# Designing a minibinder against RNA 2',3'-cyclic phosphodiesterase

The target is a gammaproteobacterial RNA 2',3'-cyclic phosphodiesterase, or possibly one domain of it.

Target sequence: MPAEGKRRLFFALWPDDAVRQQLAAVSRQLCRQPVPAHNLHLTLRFLGMQDESARRCFCHAAAQVSACPFTLSLDRYGGWARKRIQWLGPSAPPAALGELVDRLNGALEACGTEAETRPFVPHVTLSRKAKNPVEDPLPEPLVWPVDSFVLAESVPSPDGVRYVVLERWAL

The binder has 79 residues, arranged in three helices.

Starting sequence: DEEDEDEDELLDGFFDFMDNLLQLFPDFIEDGDEELAELVYRFDNAVYNFFHYGDDGDDEEFEELVRLFRRIRRRLARQ

Here is the predicted structure of the unmutated complex.
């Protein structure tokens, strides 16, 4: 059987149109080479290249995650200068976000994923080509009410990689 | 040649290289090159690990990225 159908998967918080428009506006004003607006997201867990059996397991595991909705206040620019990453993130992430990530990672271990040992740094990447990233507070925080999370796929296209939502779970 | 590549040039290229590998990936599977597919899986994870954790990254993680990048590039050149 061919190995086609492997998909590059990740779990994420996915902004609605209103939040996406605000993120895109910040990104275009700050960055010379912003991430396309349709790709803006906050990654919860990267899974990489996965077959259909794994995808079904991840979806089953995600359905069992119990967590509370929360409001995310994106109130500071951050950056990783060596990596040329400009991002936007919360200076005080809600405890519910950490609980969601912990519970999701725990549930995914039943699917054979390796335990995540690194600290979770919640962020929305605005550019991957920022030589001198800004690390300042935002004048007005960007408010993102979160009541779901998604499984998304990275899909190649003529204009670069495009992210596509495959499934969604309510918090 | 490869040993003389500048760190900034390598860092600028990793995401674009991974995006290109994603476009070529169905061809790797169609050709049955399982070793290349495995290298691509490892590179994808290494790119993510280096670029999405910590402040400016770990030199060991960067060295692993460079080793995988060069190994994949050499294997592609044989085709």
């Amino acid at each position: 059987m061919p190995a086609e159908g492997k998909r590059r998967l990740f779990f994420a918080l996915w902004p609605d149109d209103a939040v996406r428009q605000q993120l895109a506006a910040v990104s275009r004003q700050l960055c010379r080479q912003p991430v396309p607006a349709h790709n803006l997201h906050l990654t919860l867990r990267f899974l990489g290249m996965q077959d259909e059996s794994a995808r079904r397991c991840f979806c089953h595991a995600a359905a069992q995650v119990s967590a509370c909705p929360f409001t995310l206040s994106l109130d500071r620019y951050g950056g990783w200068a060596r990596k040329r990453i400009q991002w936007l993130g919360p200076s005080a992430p809600p405890a519910a976000l950490g609980e969601l990530v912990d519970r999701l990672n725990g549930a995914l271990e039943a699917c054979g994923t390796e335990a995540e040992t690194r600290p979770f740094v919640p962020h929305v990447t605005l550019s991957r080509k920022a030589k001198n990233p800004v690390e300042d507070p935002l004048p007005e925080p960007l408010v993102w009410p979160v009541d779901s999370f998604v499984l998304a796929e990275s899909v190649p296209s003529p204009d670069g990689v495009r992210y596509v939502v495959l499934e969604r779970w309510a918090l | 040649d490869e040993e003389d590549e500048d760190e900034d040039e390598l860092l600028d290229g990793f995401f674009d290289f991974m995006d290109n590998l994603l476009q070529l990936f169905p061809d790797f599977i169609e050709d049955g090159d399982e070793e290349l597919a495995e290298l691509v899986y490892r590179f994808d994870n290494a790119v993510y690990n280096f670029f999405h954790y910590g402040d400016d990254g770990d030199d060991e993680e960067f060295e692993e990225l460079v080793r995988l990048f060069r190994r994949i590039r050499r294997r592609l050149a044989r085709q």

The site spans several target strands, including the stretches F46–Q50 and S154–P156, along with helical R82 and K83 and loop residues such as R118, H123 and R128.

All structures, and the effects inferred from them, are computed rather than measured. Each step makes one or more substitutions in the parent sequence, the best binder up to that point.

## Helix 2 and its neighbors

Problem 1. What does D16N+F25A in helix 1, together with N45S+F51D in helix 2, do to the starting design?

Solution. Predicted affinity falls sharply, and the parent stays. Originally, D16 forms a salt bridge with the target's K129, F25 rests on its M49, N45 grazes its F46 and G48, and F51 lies against its K83 and I85. The variant cannot be placed reliably, so its contacts are unknown. Removing two aromatic rings plausibly costs packing, but no single substitution can be blamed.

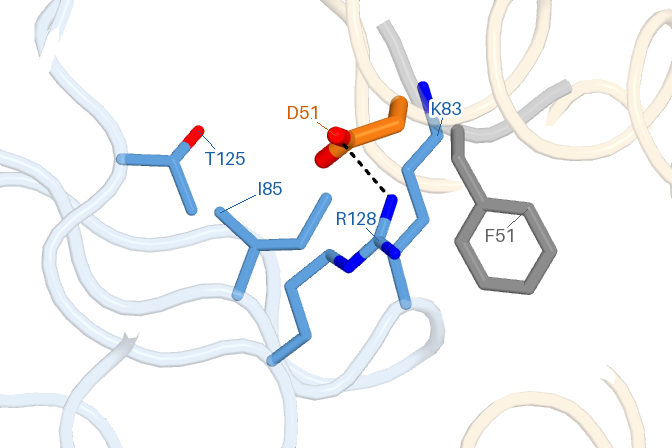
F51D with target K83, I85, T125 and R128; close-ups show the old side chain in gray, the new one in orange and target residues in blue. Each close-up shows one of several predicted models, with close polar atoms joined by dashes; the text goes by what most predictions agree on, which may be fewer bonds.

Problem 2. How does N45F, in helix 2, change the design?

Solution. It is expected to enhance affinity and is carried forward. Where asparagine only brushes the target's F46 and G48, phenylalanine packs against F46, L47 and G48. Covering this nonpolar stretch of strand probably outweighs two losses elsewhere: D16's salt bridge with target K129 and I29's contact with target A3.

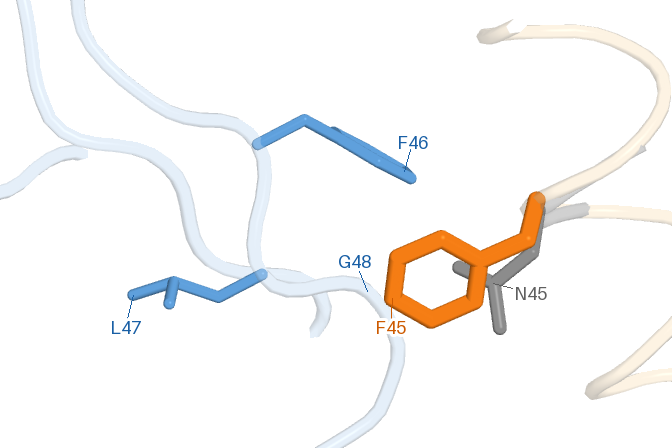
N45F beside target F46, L47 and G48.

Problem 3. What follows from N49E, one turn further along helix 2?

Solution. The predicted effect is strongly negative, so N49 stays. Asparagine makes a backbone hydrogen bond to the target's R118. Glutamate packs on that arginine and forms a salt bridge with it, but also comes close to the target's E116. Repulsion between the two acids may cost more than the bridge provides, so check every neighbor before adding a charge.

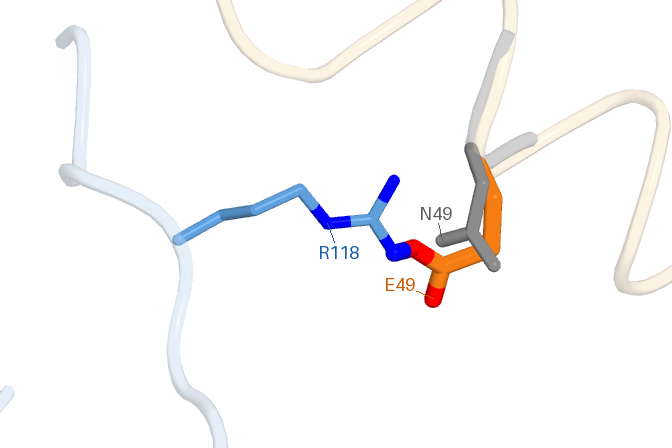
N49E beside target R118.

## Helix 1 and the surface around R128

Problem 4. How does the binder fare with D12L+F15H in helix 1 and N49S+F51N in helix 2?

Solution. The combination is computed to be unfavorable and is dropped. Position 12 trades a salt bridge with target R84 for packing on K129. H15 keeps phenylalanine's contact with target R128 and adds a hydrogen bond, while S49, like asparagine, hydrogen-bonds to target R118. N51 still touches target I85 but loses K83, and binder F50 and F62 leave target R82. The new polar contacts may not repay the lost packing, though the four effects cannot be separated.

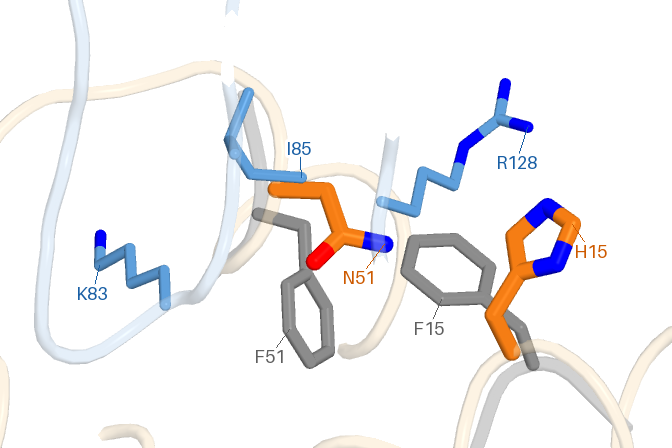
F51N and F15H with target K83, I85 and R128.

Problem 5. What happens with F15I alone, in helix 1?

Solution. Predicted affinity falls, and F15 is retained. Both side chains pack on the target's R128, so the contacts do not explain the difference. A flat aromatic ring may lie against arginine's charged group better than a branched aliphatic chain does.

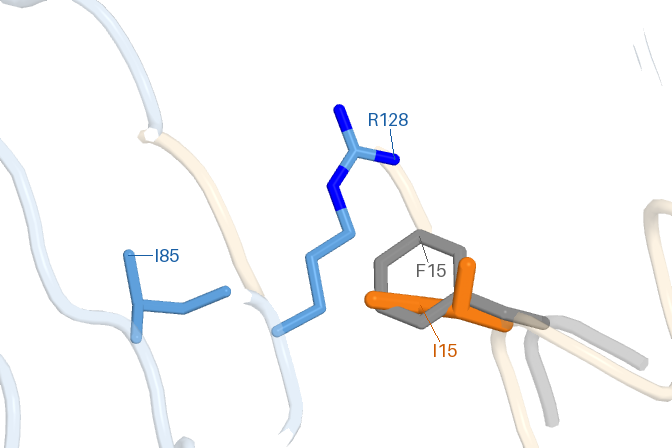
F15I with target I85 and R128.

Problem 6. What is the effect of D8R+F15Y+Y48M+Y53T, spread over helix 1, helix 2 and the following loop?

Solution. This set is expected to reduce affinity greatly, leaving the parent unchanged. Binder position 8 loses its salt bridge with target R84 and finds no lasting partner, while Y15 stays on target R128. Methionine at 48 touches target R8 and F46 instead of T43 and F46. Threonine at 53 keeps its contacts with target K83 and R118 and adds a hydrogen bond to K83, but loses the one to E116. Binder F25 and D44 also lose packing. Charge reversal near an arginine and the removal of two rings are both plausible causes.

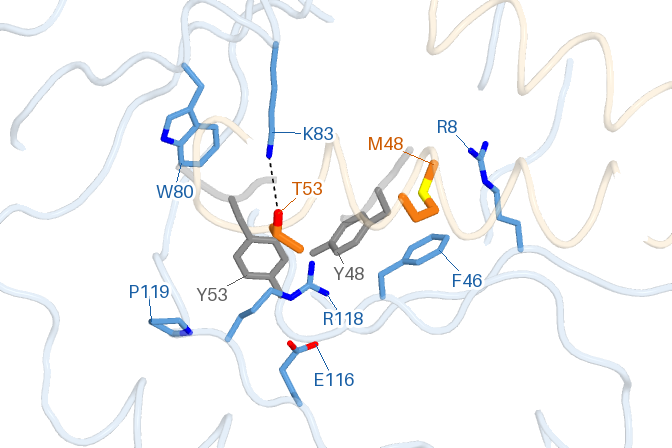
Y53T and Y48M with target R8, F46, W80, K83, E116, R118 and P119.

Problem 7. What does F15Y do by itself?

Solution. Predicted affinity is essentially unchanged, and the parent keeps F15. Tyrosine packs on the target's R128 just as phenylalanine does. Together with F15I, this suggests that a six-membered aromatic ring suits the position, with or without a hydroxyl. It also points to the other substitutions as the likely trouble in step 6.

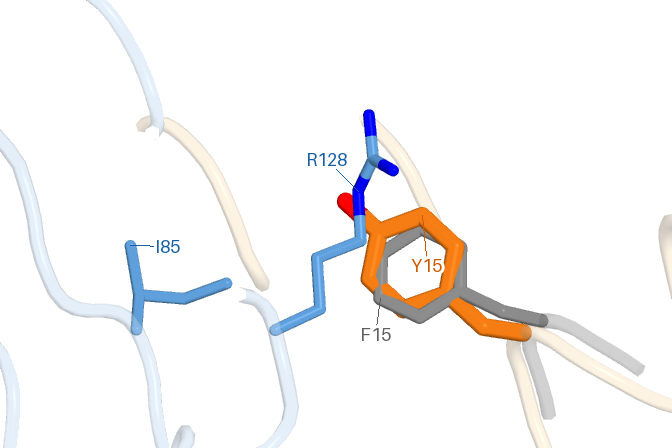
F15Y with target I85 and R128.

## Around R8 and R118

Problem 8. How does M18E, in helix 1, affect the interface?

Solution. The predicted effect is positive, and E18 joins the parent sequence. Methionine hardly reaches the target's R8, whereas glutamate packs against it and forms a salt bridge. That pairing probably explains the gain, even though binder Q23 loses a hydrogen bond to the backbone of target S157 and binder F50 leaves target R82. Unlike E49, this glutamate shows no close approach to a target acid.

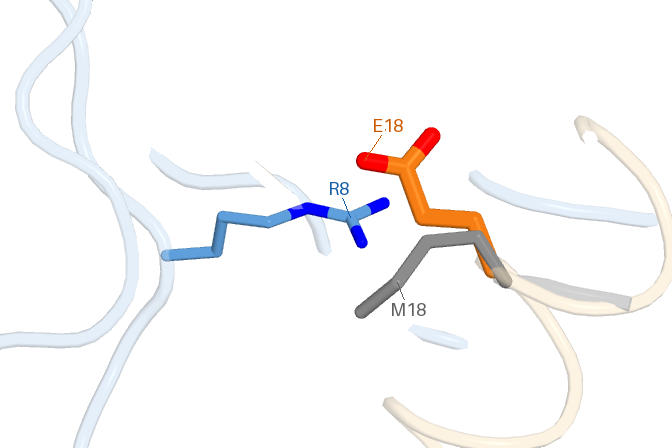
M18E beside target R8.

Problem 9. What comes of combining Q23E in helix 1, D44N in helix 2 and H52N+G54D in the following loop?

Solution. Predicted affinity rises, and all four are carried forward. Position 23 goes from packing on target P156 to grazing it. N44 keeps target F46 but gives up aspartate's packing and salt bridge with R8. N52 preserves histidine's hydrogen bond and packing with target H123. D54 packs on target W80, which glycine scarcely touches. With E18 already paired to target R8, the bridge from position 44 may be dispensable, but the contacts do not reveal which substitution helps.

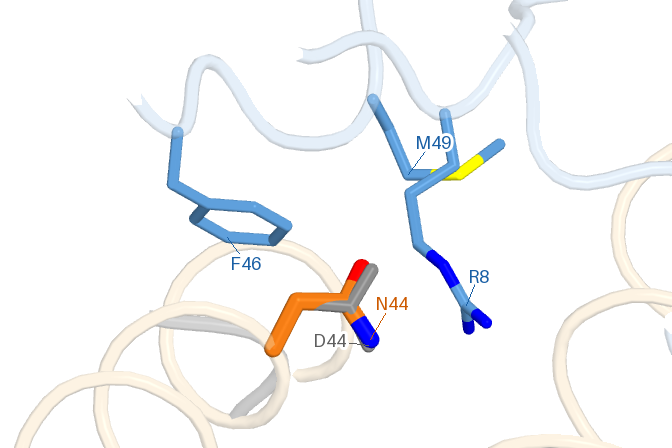
D44N with target R8, F46 and M49.

Problem 10. What results from Y53K, in the loop after helix 2?

Solution. It is computed to be highly unfavorable, so Y53 stays. Lysine keeps the backbone hydrogen bond to target K83 and the packing on R118, but the binder shifts on the target. Binder F15 moves from target R128 to K83 and R84, and binder D12 gains a bridge to target K131. Binder E7 loses its bridge to target R82, and E18 its packing on target R8. A positive charge near K83 and R118, or the missing ring, may drive the shift.

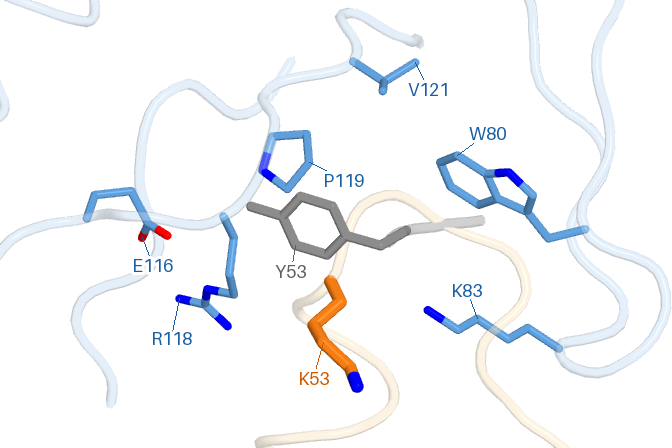
Y53K with target W80, K83, E116, R118, P119 and V121.

Problem 11. How does L22V, in helix 1, compare with the parent?

Solution. It is expected to reduce affinity and is not kept. Leucine touches four target residues: R8, M49, S154 and P156. Valine keeps R8 and P156 and picks up V161, but loses M49 and S154. The shorter side chain probably fills this space less completely.

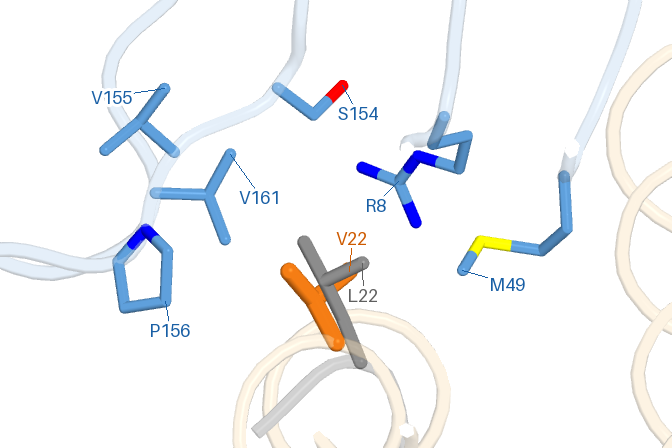
L22V with target R8, M49, S154, V155, P156 and V161.

## The loop beside W80 and R82

Problem 12. What does D59Q, in the loop before helix 3, do?

Solution. The predicted effect is neutral, and D59 remains. A salt bridge with the target's R82 becomes a hydrogen bond, and binder F45 loses contact with target G48. An uncharged polar partner seems to serve R82 about as well here.

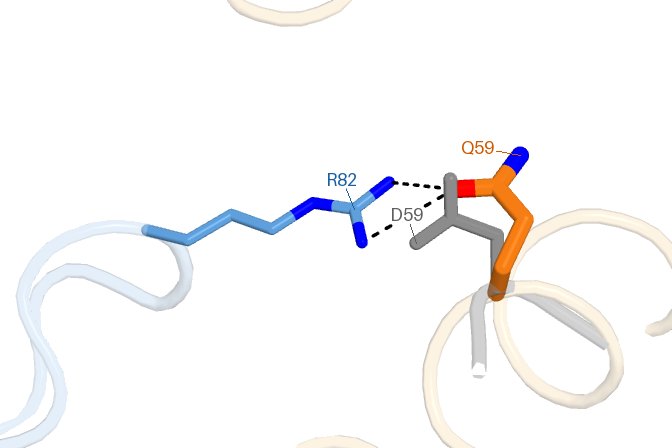
D59Q beside target R82.

Problem 13. And what about D54N, in the same loop?

Solution. Predicted affinity holds roughly steady, so the parent keeps D54. Both side chains pack on the target's W80, and binder D58 gains contact with target K83. Since aspartate and asparagine have similar shapes, the charge at 54 appears to matter little.

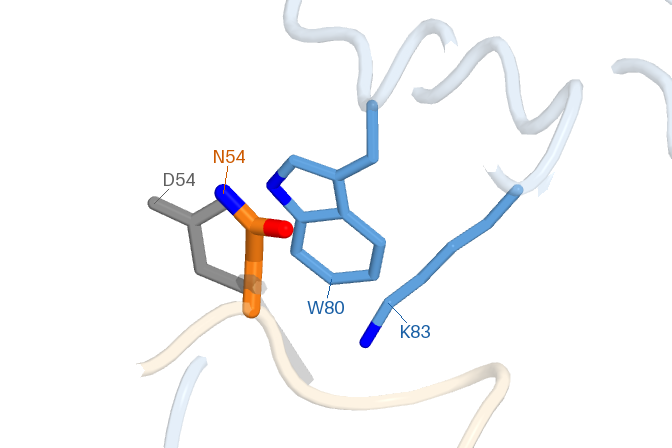
D54N with target W80 and K83.

## Across the helices and toward H123

Problem 14. What is the outcome of F15H+L22A in helix 1 with Y48H+N49S in helix 2?

Solution. Predicted affinity drops steeply, and the set is discarded. H15 still lies on target R128, but A22 retains only target P156 of leucine's four partners. H48 keeps target F46 and loses T43. S49 hydrogen-bonds to target R118, which asparagine now only skims. Thinner packing is a likely cause, consistent with L22V, although no substitution is isolated here.

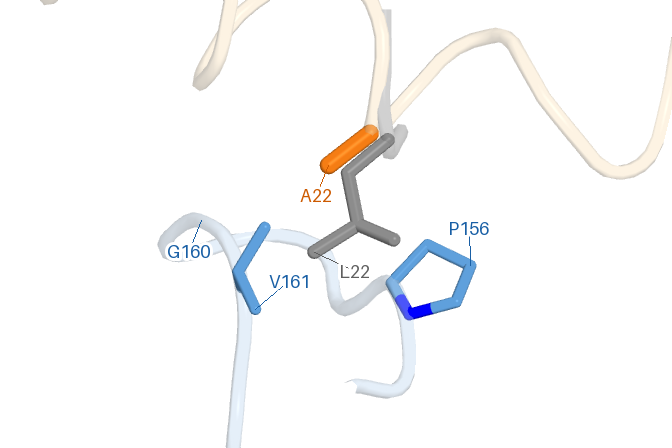
L22A with target P156, G160 and V161, the old binder laid onto the new pose.

Problem 15. How does the design respond to L11Y in helix 1 and Y41S+F45Y+F51Y in helix 2?

Solution. The predicted effect is markedly negative, and the parent stands. Y11 packs on target K83 and R84, where leucine only brushes R82 and R84. S41 loses tyrosine's contact with target M49. Y45 keeps target F46 and L47 and hydrogen-bonds to the L47 backbone, but loses G48. Y51 preserves contact with target K83 and I85. Binder E61 gains a bridge to target K83, while binder E7 and F62 leave target R82. Lost contacts at M49 and R82 may contribute, but the blame cannot be divided.

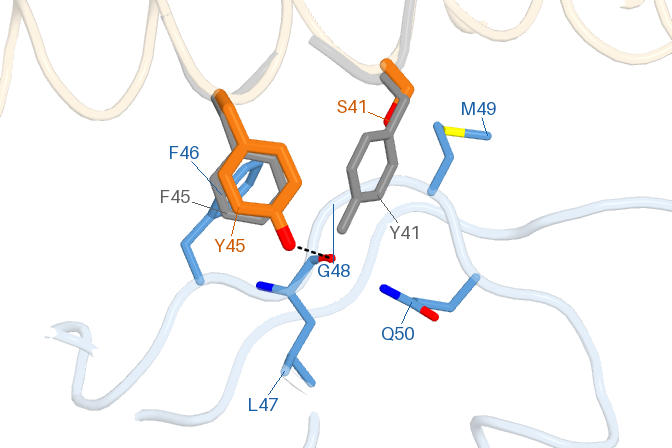
F45Y and Y41S with target F46, L47, G48, M49 and Q50.

Problem 16. What happens with D19Q in helix 1 and N44F+N49T+F50R in helix 2?

Solution. These are expected to reduce affinity substantially and are not adopted. Position 19 exchanges a salt bridge with target R8 and packing on V161 for packing on P156 and G160 and hydrogen bonds to the S157 and V161 backbones. Position 44 moves from target F46 to R8 and M49, while binder L22 loses M49 and F62 loses target R82. T49 only grazes target K83 and R118. R50 keeps phenylalanine's backbone hydrogen bond and packing with target K83, but places like charges together. That repulsion, the lost bridge or crowding by F44 could each contribute.

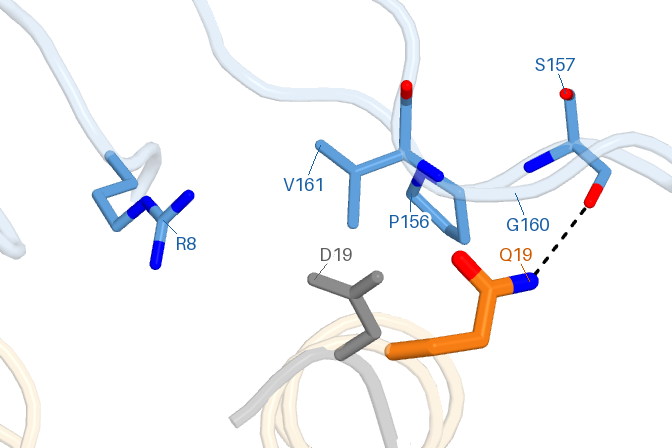
D19Q with target R8, P156, S157, G160 and V161.

Problem 17. What does N52L, just after helix 2, do?

Solution. Predicted affinity falls a long way, and N52 stays. Asparagine packs on the target's H123 and hydrogen-bonds to it, as histidine does in the earlier parent. Leucine cannot form that side-chain bond and only lightly touches target F46, W80 and H123. Binder Y48 also loses target T43, although binder D16 regains its bridge to target K129. The position appears to need a polar partner for H123.

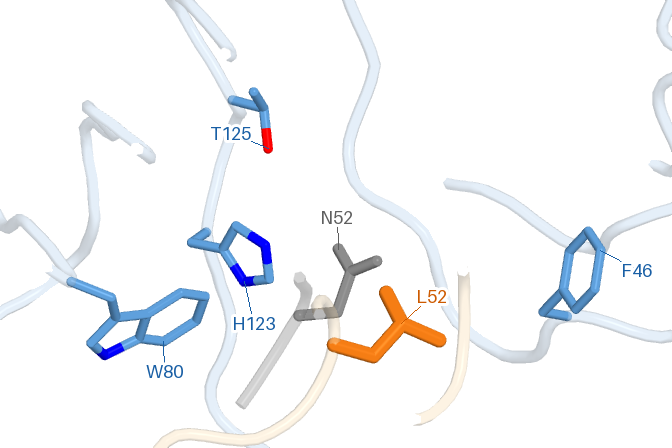
N52L with target F46, W80, H123 and T125.

## What the target wants from a binder

The best design is the one from step 9, carrying M18E+Q23E+D44N+N45F+H52N+G54D. Its predicted affinity is far above that of the start, and its interface is modelled with confidence.

Final sequence: DEEDEDEDELLDGFFDFEDNLLELFPDFIEDGDEELAELVYRFNFAVYNFFNYDDDGDDEEFEELVRLFRRIRRRLARQ

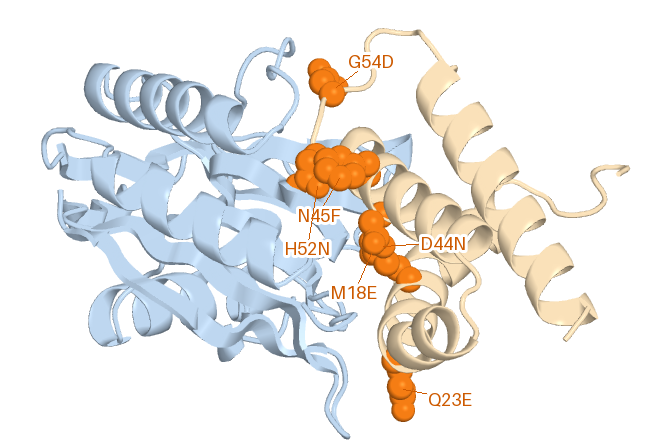
The whole final complex, with the target in pale blue, the binder in pale orange and side chains that differ from the start as orange spheres.

The predictions favor a binder that covers the target's nonpolar strand surface and pairs selectively with its arginines. Single substitutions support phenylalanine at binder position 45 against target F46–G48, glutamate at 18 against target R8, and leucine at 22 reaching target M49 and S154. They also favor phenylalanine or tyrosine at 15 on target R128, tyrosine at 53 beside target R118, and a hydrogen-bonding side chain at 52 for target H123.

Binder F25, Y41, Y48, F50 and F51 supply further packing, and D12 and D19 form salt bridges, but these are changed only in groups, so their individual importance is uncertain. Positions 54 and 59 tolerate the neutral amides tried.

The predictions argue against glutamate at 49 near target E116, lysine at 53, leucine at 52, isoleucine at 15 and a shorter side chain at 22. An added salt bridge or hydrogen bond is most promising when it avoids like charges and leaves the surrounding packing largely intact.